# Exploring a minibinder's interface, swap by swap

The target is a large polyvalent protein associated domain-containing protein from Oscillospiraceae, or possibly one domain of it: MKFTPEQKEILCSMLEHRRFPVVRFELHREDDPKHWKIERNYIYMTAPADSDELVAARSEALCTLMEQGVIFIDYTIHTWVQGDYDVYYHSKLYENLCHTMLQQANSPQTEYDLPYMRKGYVSFTPVFLRRLPRQQDPYESQHAE

The starting binder has 68 residues: QKISERLLKRILLMIKHLRAQNGEDDDDDDELFEAIKKSDQPIEDIEKILDTNPVMFAGIRAFLKLLQ

A model of the two together, with the target as the first chain:
């Protein structure tokens, strides 16, 4: 199977870390917990200044890998490793989301009033894990691609 | 720096929900927020709250700097 550079980056991170943090930006209404939408999904950042183009390419890579059954993202987590999401809170993307919502305070009634950063982890699917070489000897990294 | 009553309420709402989302809400928050709404220096009072979790509140702090 041939992978793009962003897909290779994601797969390499999964092999090294078992899982890694991603986020989804949501917009909510304070007075109606059923009224919310996804503003931007499948966000993977490694530095707060990551460009919008890099983040978009990574989002496409995540989406493609999920469609292929290689990875899944669990957005239902209730606990996380301290520091895993610091890059997202410090990002320009999140700053802009917060600024937009706060600037709406001086405007007529809007549909959404709360930004929400939904925390998630990317993992390999069980089906894909069974396809990984279980019999790899210690010299797997020497295998020519 | 002057801050509209509507903007102040929105900032306090975001603080409350961020704290709740992270399991850090406090029974005293509503009383504190009502005191801040009546404060002579609400921006200074908000900044003290933001200092309790600089990471979680980074977006709000960045917005306050734009008001300067």
């Amino acid at each position: 199977m041939k992978f793009t550079p962003e897909q290779k980056e994601i797969l390499c991170s999964m092999l090294e870390h078992r899982r890694f943090p991603v986020v989804r930006f949501e917009l909510h209404r304070e007075d109606d917990p059923k009224h919310w939408k996804i503003e931007r999904n499948y966000i993977y950042m490694t530095a707060p200044a990551d460009s919008d183009e890099l983040v978009a390419a990574r989002s496409e890579a995540l989406c493609t890998l999920m469609e292929q059954g290689v990875i899944f993202i669990d957005y239902t987590i209730h606990t996380w490793v301290q520091g895993d999401y610091d890059v997202y809170y410090h990002s320009k993307l999140y700053e802009n989301l917060c600024h937009t919502m706060l600037q709406q305070a001086n405007s007529p009634q809007t549909e959404y009033d709360l930004p929400y950063m939904r925390k998630g982890y990317v993992s390999f699917t069980p089906v894909f894990l069974r396809r990984l070489p279980r019999q790899q000897d210690p010299y797997e990294s020497q295998h020519a691609e | 720096q002057k801050i509209s009553e509507r903007l102040l309420k929105r900032i306090l709402l975001m603080i409350k929900h961020l704290r709740a989302q992270n399991g850090e809400d406090d029974d005293d928050d509503d009383e504190l927020f009502e005191a801040i709404k009546k404060s002579d220096q609400p921006i200074e009072d908000i900044e003290k709250i933001l200092d309790t979790n600089p990471v979680m509140f980074a977006g709000i702090r960045a917005f306050l700097k734009l008001l300067q």

The site centers on a target helix bearing Glu95, Cys98, His99 and Leu102, and a neighboring strand running from Asp113 to Lys119. The binder's helix 1 lies across both, while its helix 4 meets the target helix. None of these binders has been made or tested, so all structures and outcomes are predictions. Each mutant is built from the working design, the best so far, and compared with it.

## 1. What does M14Y do in helix 1?

M14Y is computed to be about neutral and is not kept. The binder's Met14 rests against target Cys98, Leu102 and Pro115. Tyrosine gives up Cys98 but reaches Met101 and Leu114 and hydrogen-bonds to the Asp113 backbone, a wider reach that brings no clear benefit.

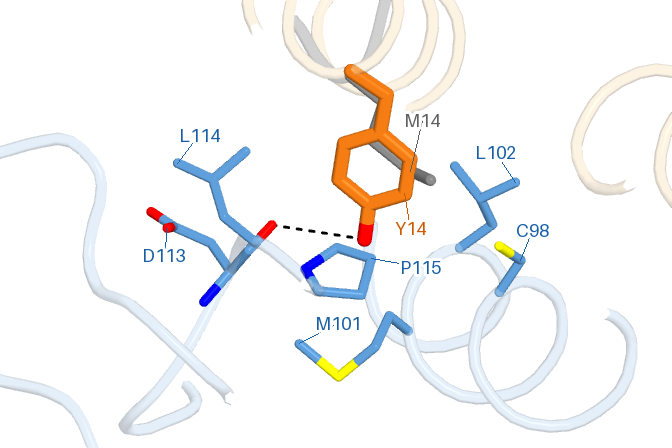
M14Y is shown with the old side chain in gray, the new one in orange, and target Cys98, Met101, Leu102, Asp113, Leu114 and Pro115 in blue. Here and below, any dashes link polar atoms that lie close in one sampled model; the text follows the consensus of the predictions, so the two can differ.

## 2. How does R6Q fare?

R6Q leaves predicted stability about the same, so Arg6 stays. This helix 1 arginine hydrogen-bonds to the backbone of target Ala105 and Ser107, whereas glutamine only grazes Ala105 and Asn106. Those bonds appear dispensable, perhaps because water can replace them.

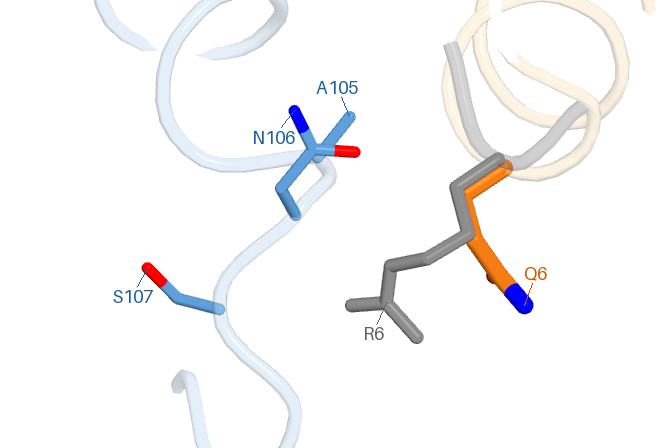
R6Q appears beside target Ala105, Asn106 and Ser107.

## 3. What happens with R10Y?

R10Y underperforms in silico and is dropped. Arg10, in binder helix 1, hydrogen-bonds to the target's Met101 backbone and lies against Leu102, Ala105 and Asp113. Tyrosine retains only Ala105 and Asp113, suggesting that a rigid ring cannot follow the path of a long, flexible chain.

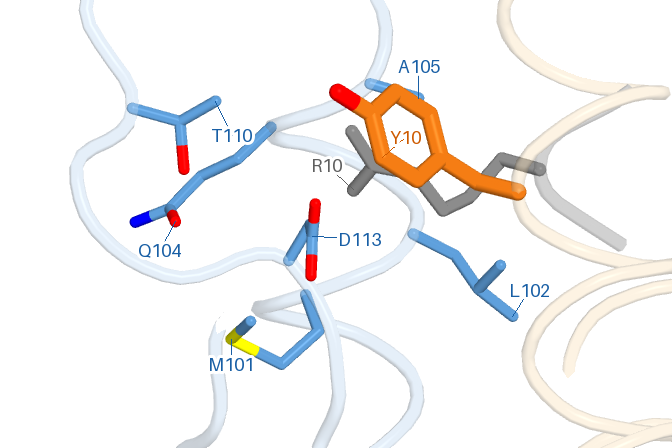
R10Y is drawn with target residues including Met101, Leu102, Ala105 and Asp113.

## 4. What is the effect of M14A?

M14A is predicted to destabilize the complex severely, and Met14 stays. The mutant cannot be placed reliably on the target, so its contacts are unknown. A methyl group probably leaves empty the space that methionine fills among target Cys98, Leu102 and Pro115.

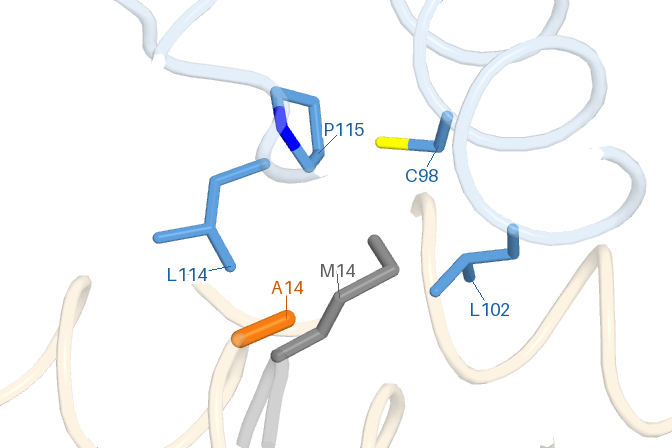
M14A is shown with target Cys98, Leu102, Leu114 and Pro115.

## 5. What does A62S do in helix 4?

A62S is predicted to stabilize the complex greatly and enters the working design. The binder's Ala62 simply touches target Glu95. Serine keeps that contact and hydrogen-bonds to both Glu95 and His99, while the binder's Gly59 backbone gains its own bond to His99. The small hydroxyl seems to satisfy these polar side chains without crowding them.

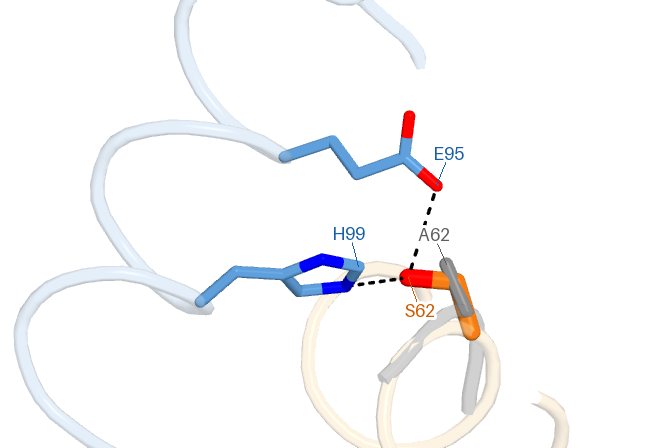
A62S appears next to target Glu95 and His99.

## 6. How does N22V compare?

N22V performs about level with the working design in silico and is set aside. Asn22, in binder helix 1, hydrogen-bonds to target Lys119. Valine leans on target Trp80 instead, and binder Met56 picks up target Tyr89, so nonpolar contact may offset the lost bond.

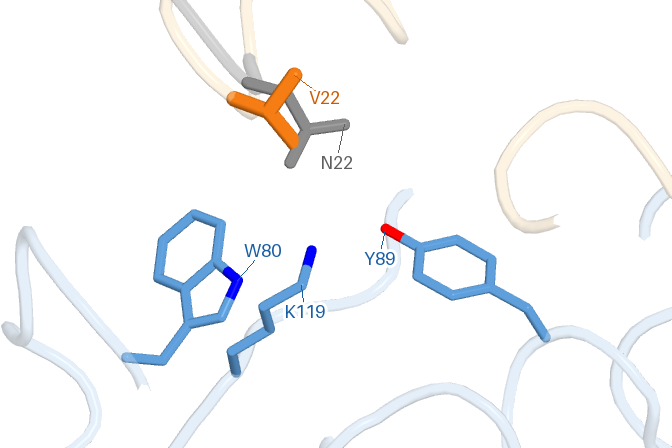
Target Trp80, Tyr89 and Lys119 are drawn around N22V.

## 7. What follows from R10K?

R10K makes little computed difference, and Arg10 remains. Lysine lies along the same target residues, Met101, Leu102, Ala105 and Asp113, and bonds to the backbone of Asp113 instead of Met101. Taken with the tyrosine mutant, this suggests that the position suits a flexible, positively charged donor.

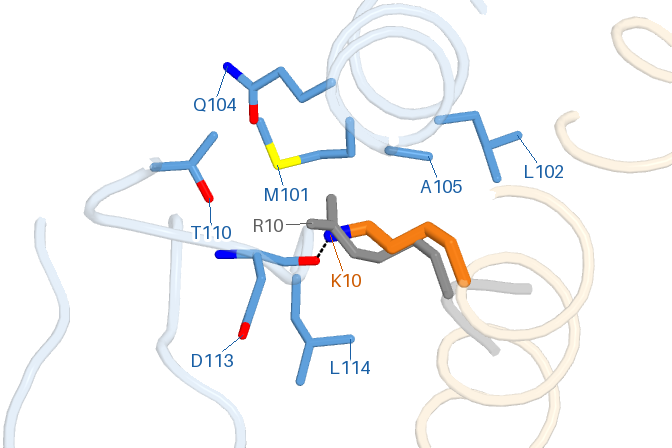
The view of R10K includes target Met101, Leu102, Ala105 and Asp113.

## 8. What do S62A and L66K do together?

The pair S62A and L66K is computed to be unfavorable and is discarded. In binder helix 4, Ala62 loses serine's bonds to target Glu95 and His99, and the backbones of binder Gly59 and Phe63 also release His99. Lys66 trades leucine's His99 contact for a salt bridge to Glu95, but sits near the target's like-charged Lys92. Either the lost bonds or the repulsion could be responsible.

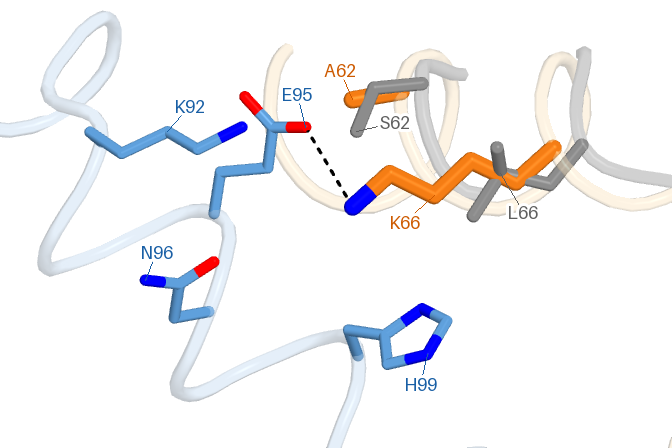
L66K and S62A are shown with target Lys92, Glu95, Asn96 and His99.

## 9. How does V55K play out?

V55K is predicted to destabilize the complex, so valine stays. From a binder loop, Val55 touches target Asp86 and Tyr89. Lysine keeps both and adds a salt bridge to Asp86, so the contacts do not explain the decline. One possibility is the cost of stripping water from the charged group.

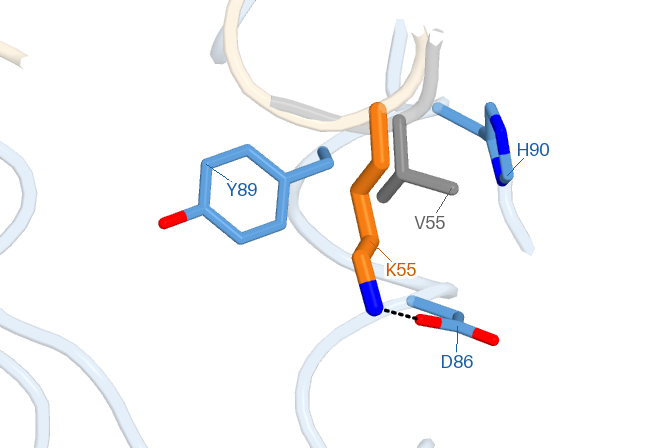
V55K appears beside target Asp86, Tyr89 and His90.

## 10. What comes of combining N22W and S62R?

The mutant with N22W and S62R underperforms in silico and is not carried forward. Binder Trp22 exchanges asparagine's bond to target Lys119 for contact with Tyr89. Arg62 replaces serine's hydrogen bonds with a salt bridge to target Glu95, close to the positive Lys92, and binder Leu66 loses touch with target His99. Arginine may fit this spot poorly, though neither swap is tried alone.

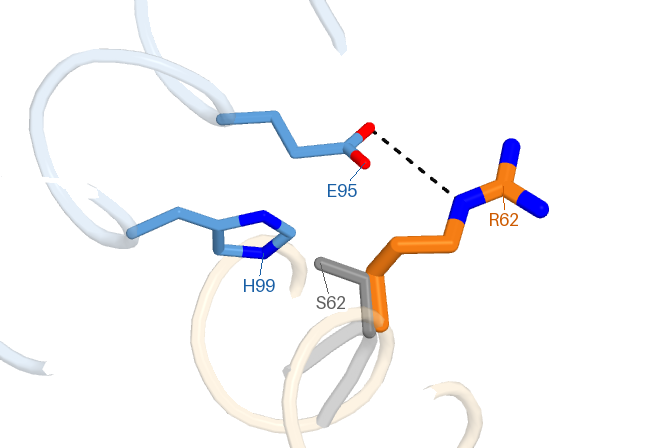
S62R is drawn with target Glu95 and His99.

## 11. What about Q1K at the binder's N-terminus?

Q1K is computed to be essentially neutral and is not adopted. Neither glutamine nor lysine makes lasting contact with the target from this loop, which probably explains the indifference.

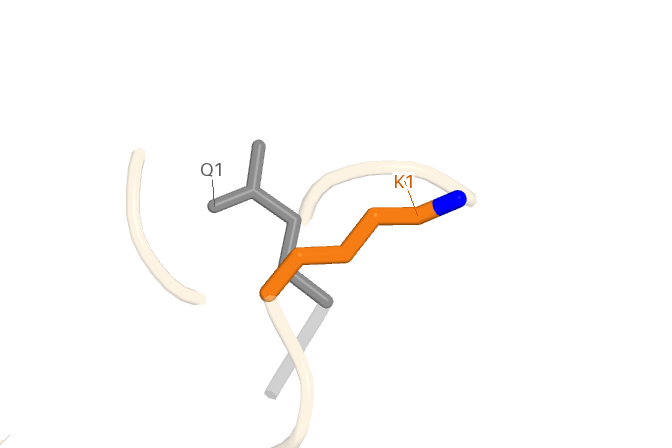
Q1K is shown with no target residue near enough to draw.

## 12. How do L13F and F63H fare as a pair?

Together, L13F and F63H are computed to be unfavorable, and both are dropped. In binder helix 1, Phe13 touches target Glu30 and Leu114 just as leucine does. In helix 4, His63 keeps phenylalanine's contacts with target His99, Leu102 and Gln103 and still hydrogen-bonds to His99, but binder Gly59 loses its bond to that residue. That loss may contribute, although the effects of the two swaps cannot be separated.

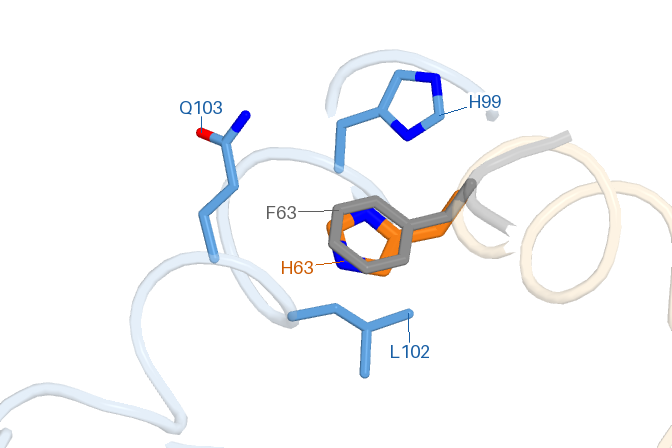
F63H appears with target His99, Leu102 and Gln103.

## 13. What happens when S62A accompanies F63Q?

With S62A and F63Q, predicted stability hardly moves, and the working design stands. Binder Ala62 again lacks serine's bonds, and Gly59 and Leu66 let go of target His99. However, Gln63 hydrogen-bonds to His99 and the target's Glu95 backbone, while trading phenylalanine's Gln103 contact for Cys98. Glutamine may compensate for the missing serine by engaging the same residues from next door.

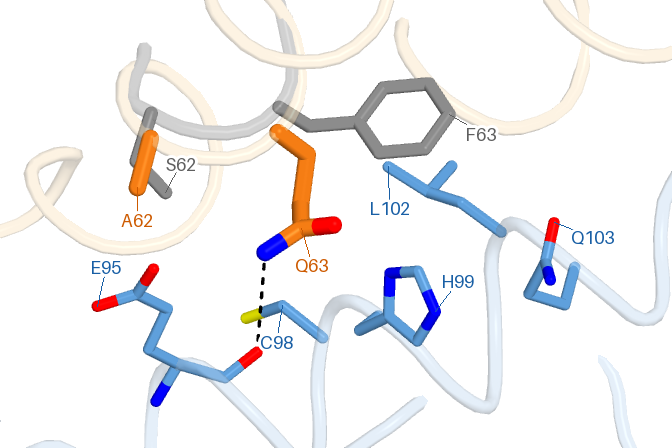
F63Q and S62A are drawn beside target Glu95, Cys98, His99, Leu102 and Gln103.

## 14. What does G59P change?

G59P outperforms the working design in silico and is carried forward. Gly59, in binder helix 4, offers a backbone hydrogen bond to target His99. Proline preserves it and sets its ring against target Tyr94 and Cys98. This packing, perhaps with a stiffer backbone, seems to outweigh packing lost by binder Leu7, Ser62 and Leu66.

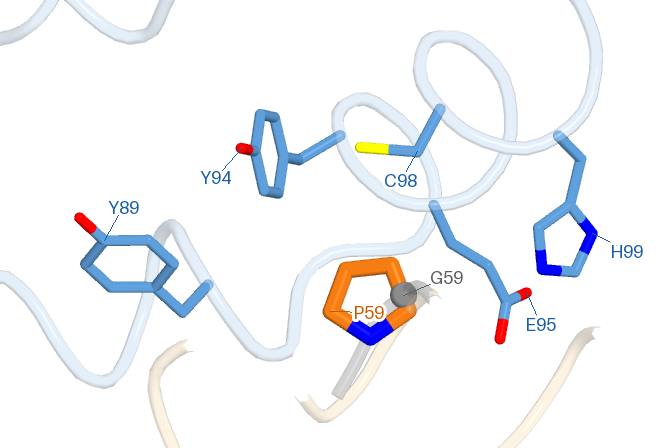
Target Tyr89, Tyr94, Glu95, Cys98 and His99 are shown around G59P.

## 15. Where does L13I leave the design?

L13I has little predicted effect, so Leu13 is retained. The binder's leucine touches target Glu30 and Leu114, while isoleucine, branched nearer the backbone, reaches only Glu30. This particular Leu114 contact appears to matter little.

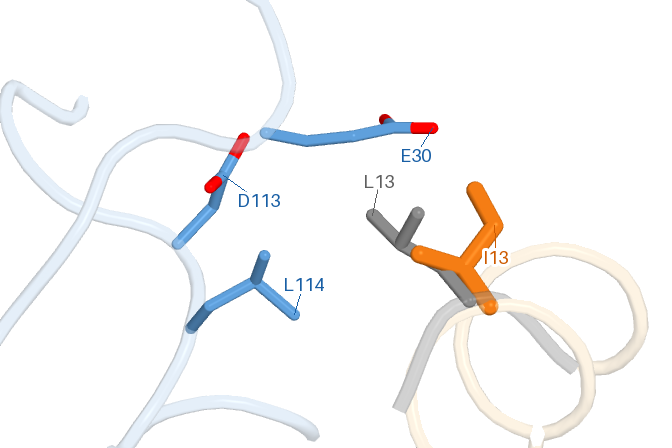
L13I appears with target Glu30, Asp113 and Leu114.

## 16. What do M14Q and M56I do together?

M14Q with M56I is computed to be favorable, and both swaps join the working design. Binder Gln14 keeps methionine's contacts with target Leu102 and Pro115 and hydrogen-bonds to the Cys98 backbone. In the binder loop, Ile56 rests on target Tyr89 as Met56 does. Elsewhere, binder Leu7 regains target Leu102, and Arg10 gains a bond to target Thr110. Glutamine plausibly offers methionine's reach with a polar tip, but the credit belongs to the pair.

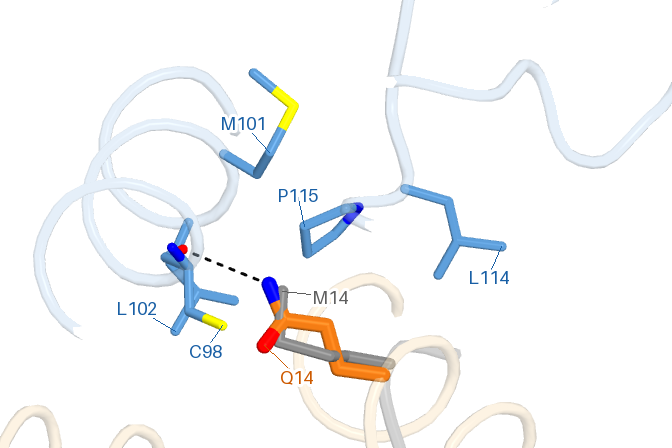
M14Q is drawn with target Cys98, Met101, Leu102, Leu114 and Pro115.

## What does this target want from a binder?

The best design overall carries M14Q, M56I, G59P and A62S. It far outperforms the starting binder in silico, with a confidently predicted interface: QKISERLLKRILLQIKHLRAQNGEDDDDDDELFEAIKKSDQPIEDIEKILDTNPVIFAPIRSFLKLLQ

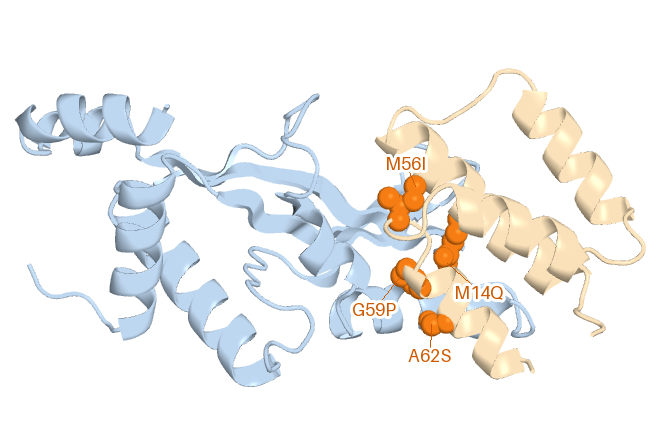
The whole final complex shows the target in pale blue and the binder in pale orange, with side chains that differ from the start as orange spheres.

The predictions favor hydrogen bonds from binder helix 4 to target Glu95 and His99. A small serine at position 62 supplies them, and glutamine at 63 appears able to stand in. Nonpolar packing surrounds these bonds, with binder Pro59 on target Tyr94 and Cys98, Phe63 on Leu102, and loop residues Val55 and Ile56 on Tyr89.

On binder helix 1, they favor a flexible, positive side chain at position 10, and one at 14 long enough to reach target Leu102 and Pro115. Positions 1, 6, 13 and 22 tolerate the single swaps tried.

The predictions argue against alanine at 14, tyrosine at 10 and lysine at 55. Positive charges at 62 and 66, and L13F with F63H, also look risky, though that evidence comes only from paired swaps. Every mutant that adds a salt bridge here underperforms in silico, so a nearby acidic target residue is not reason enough to add a positive charge.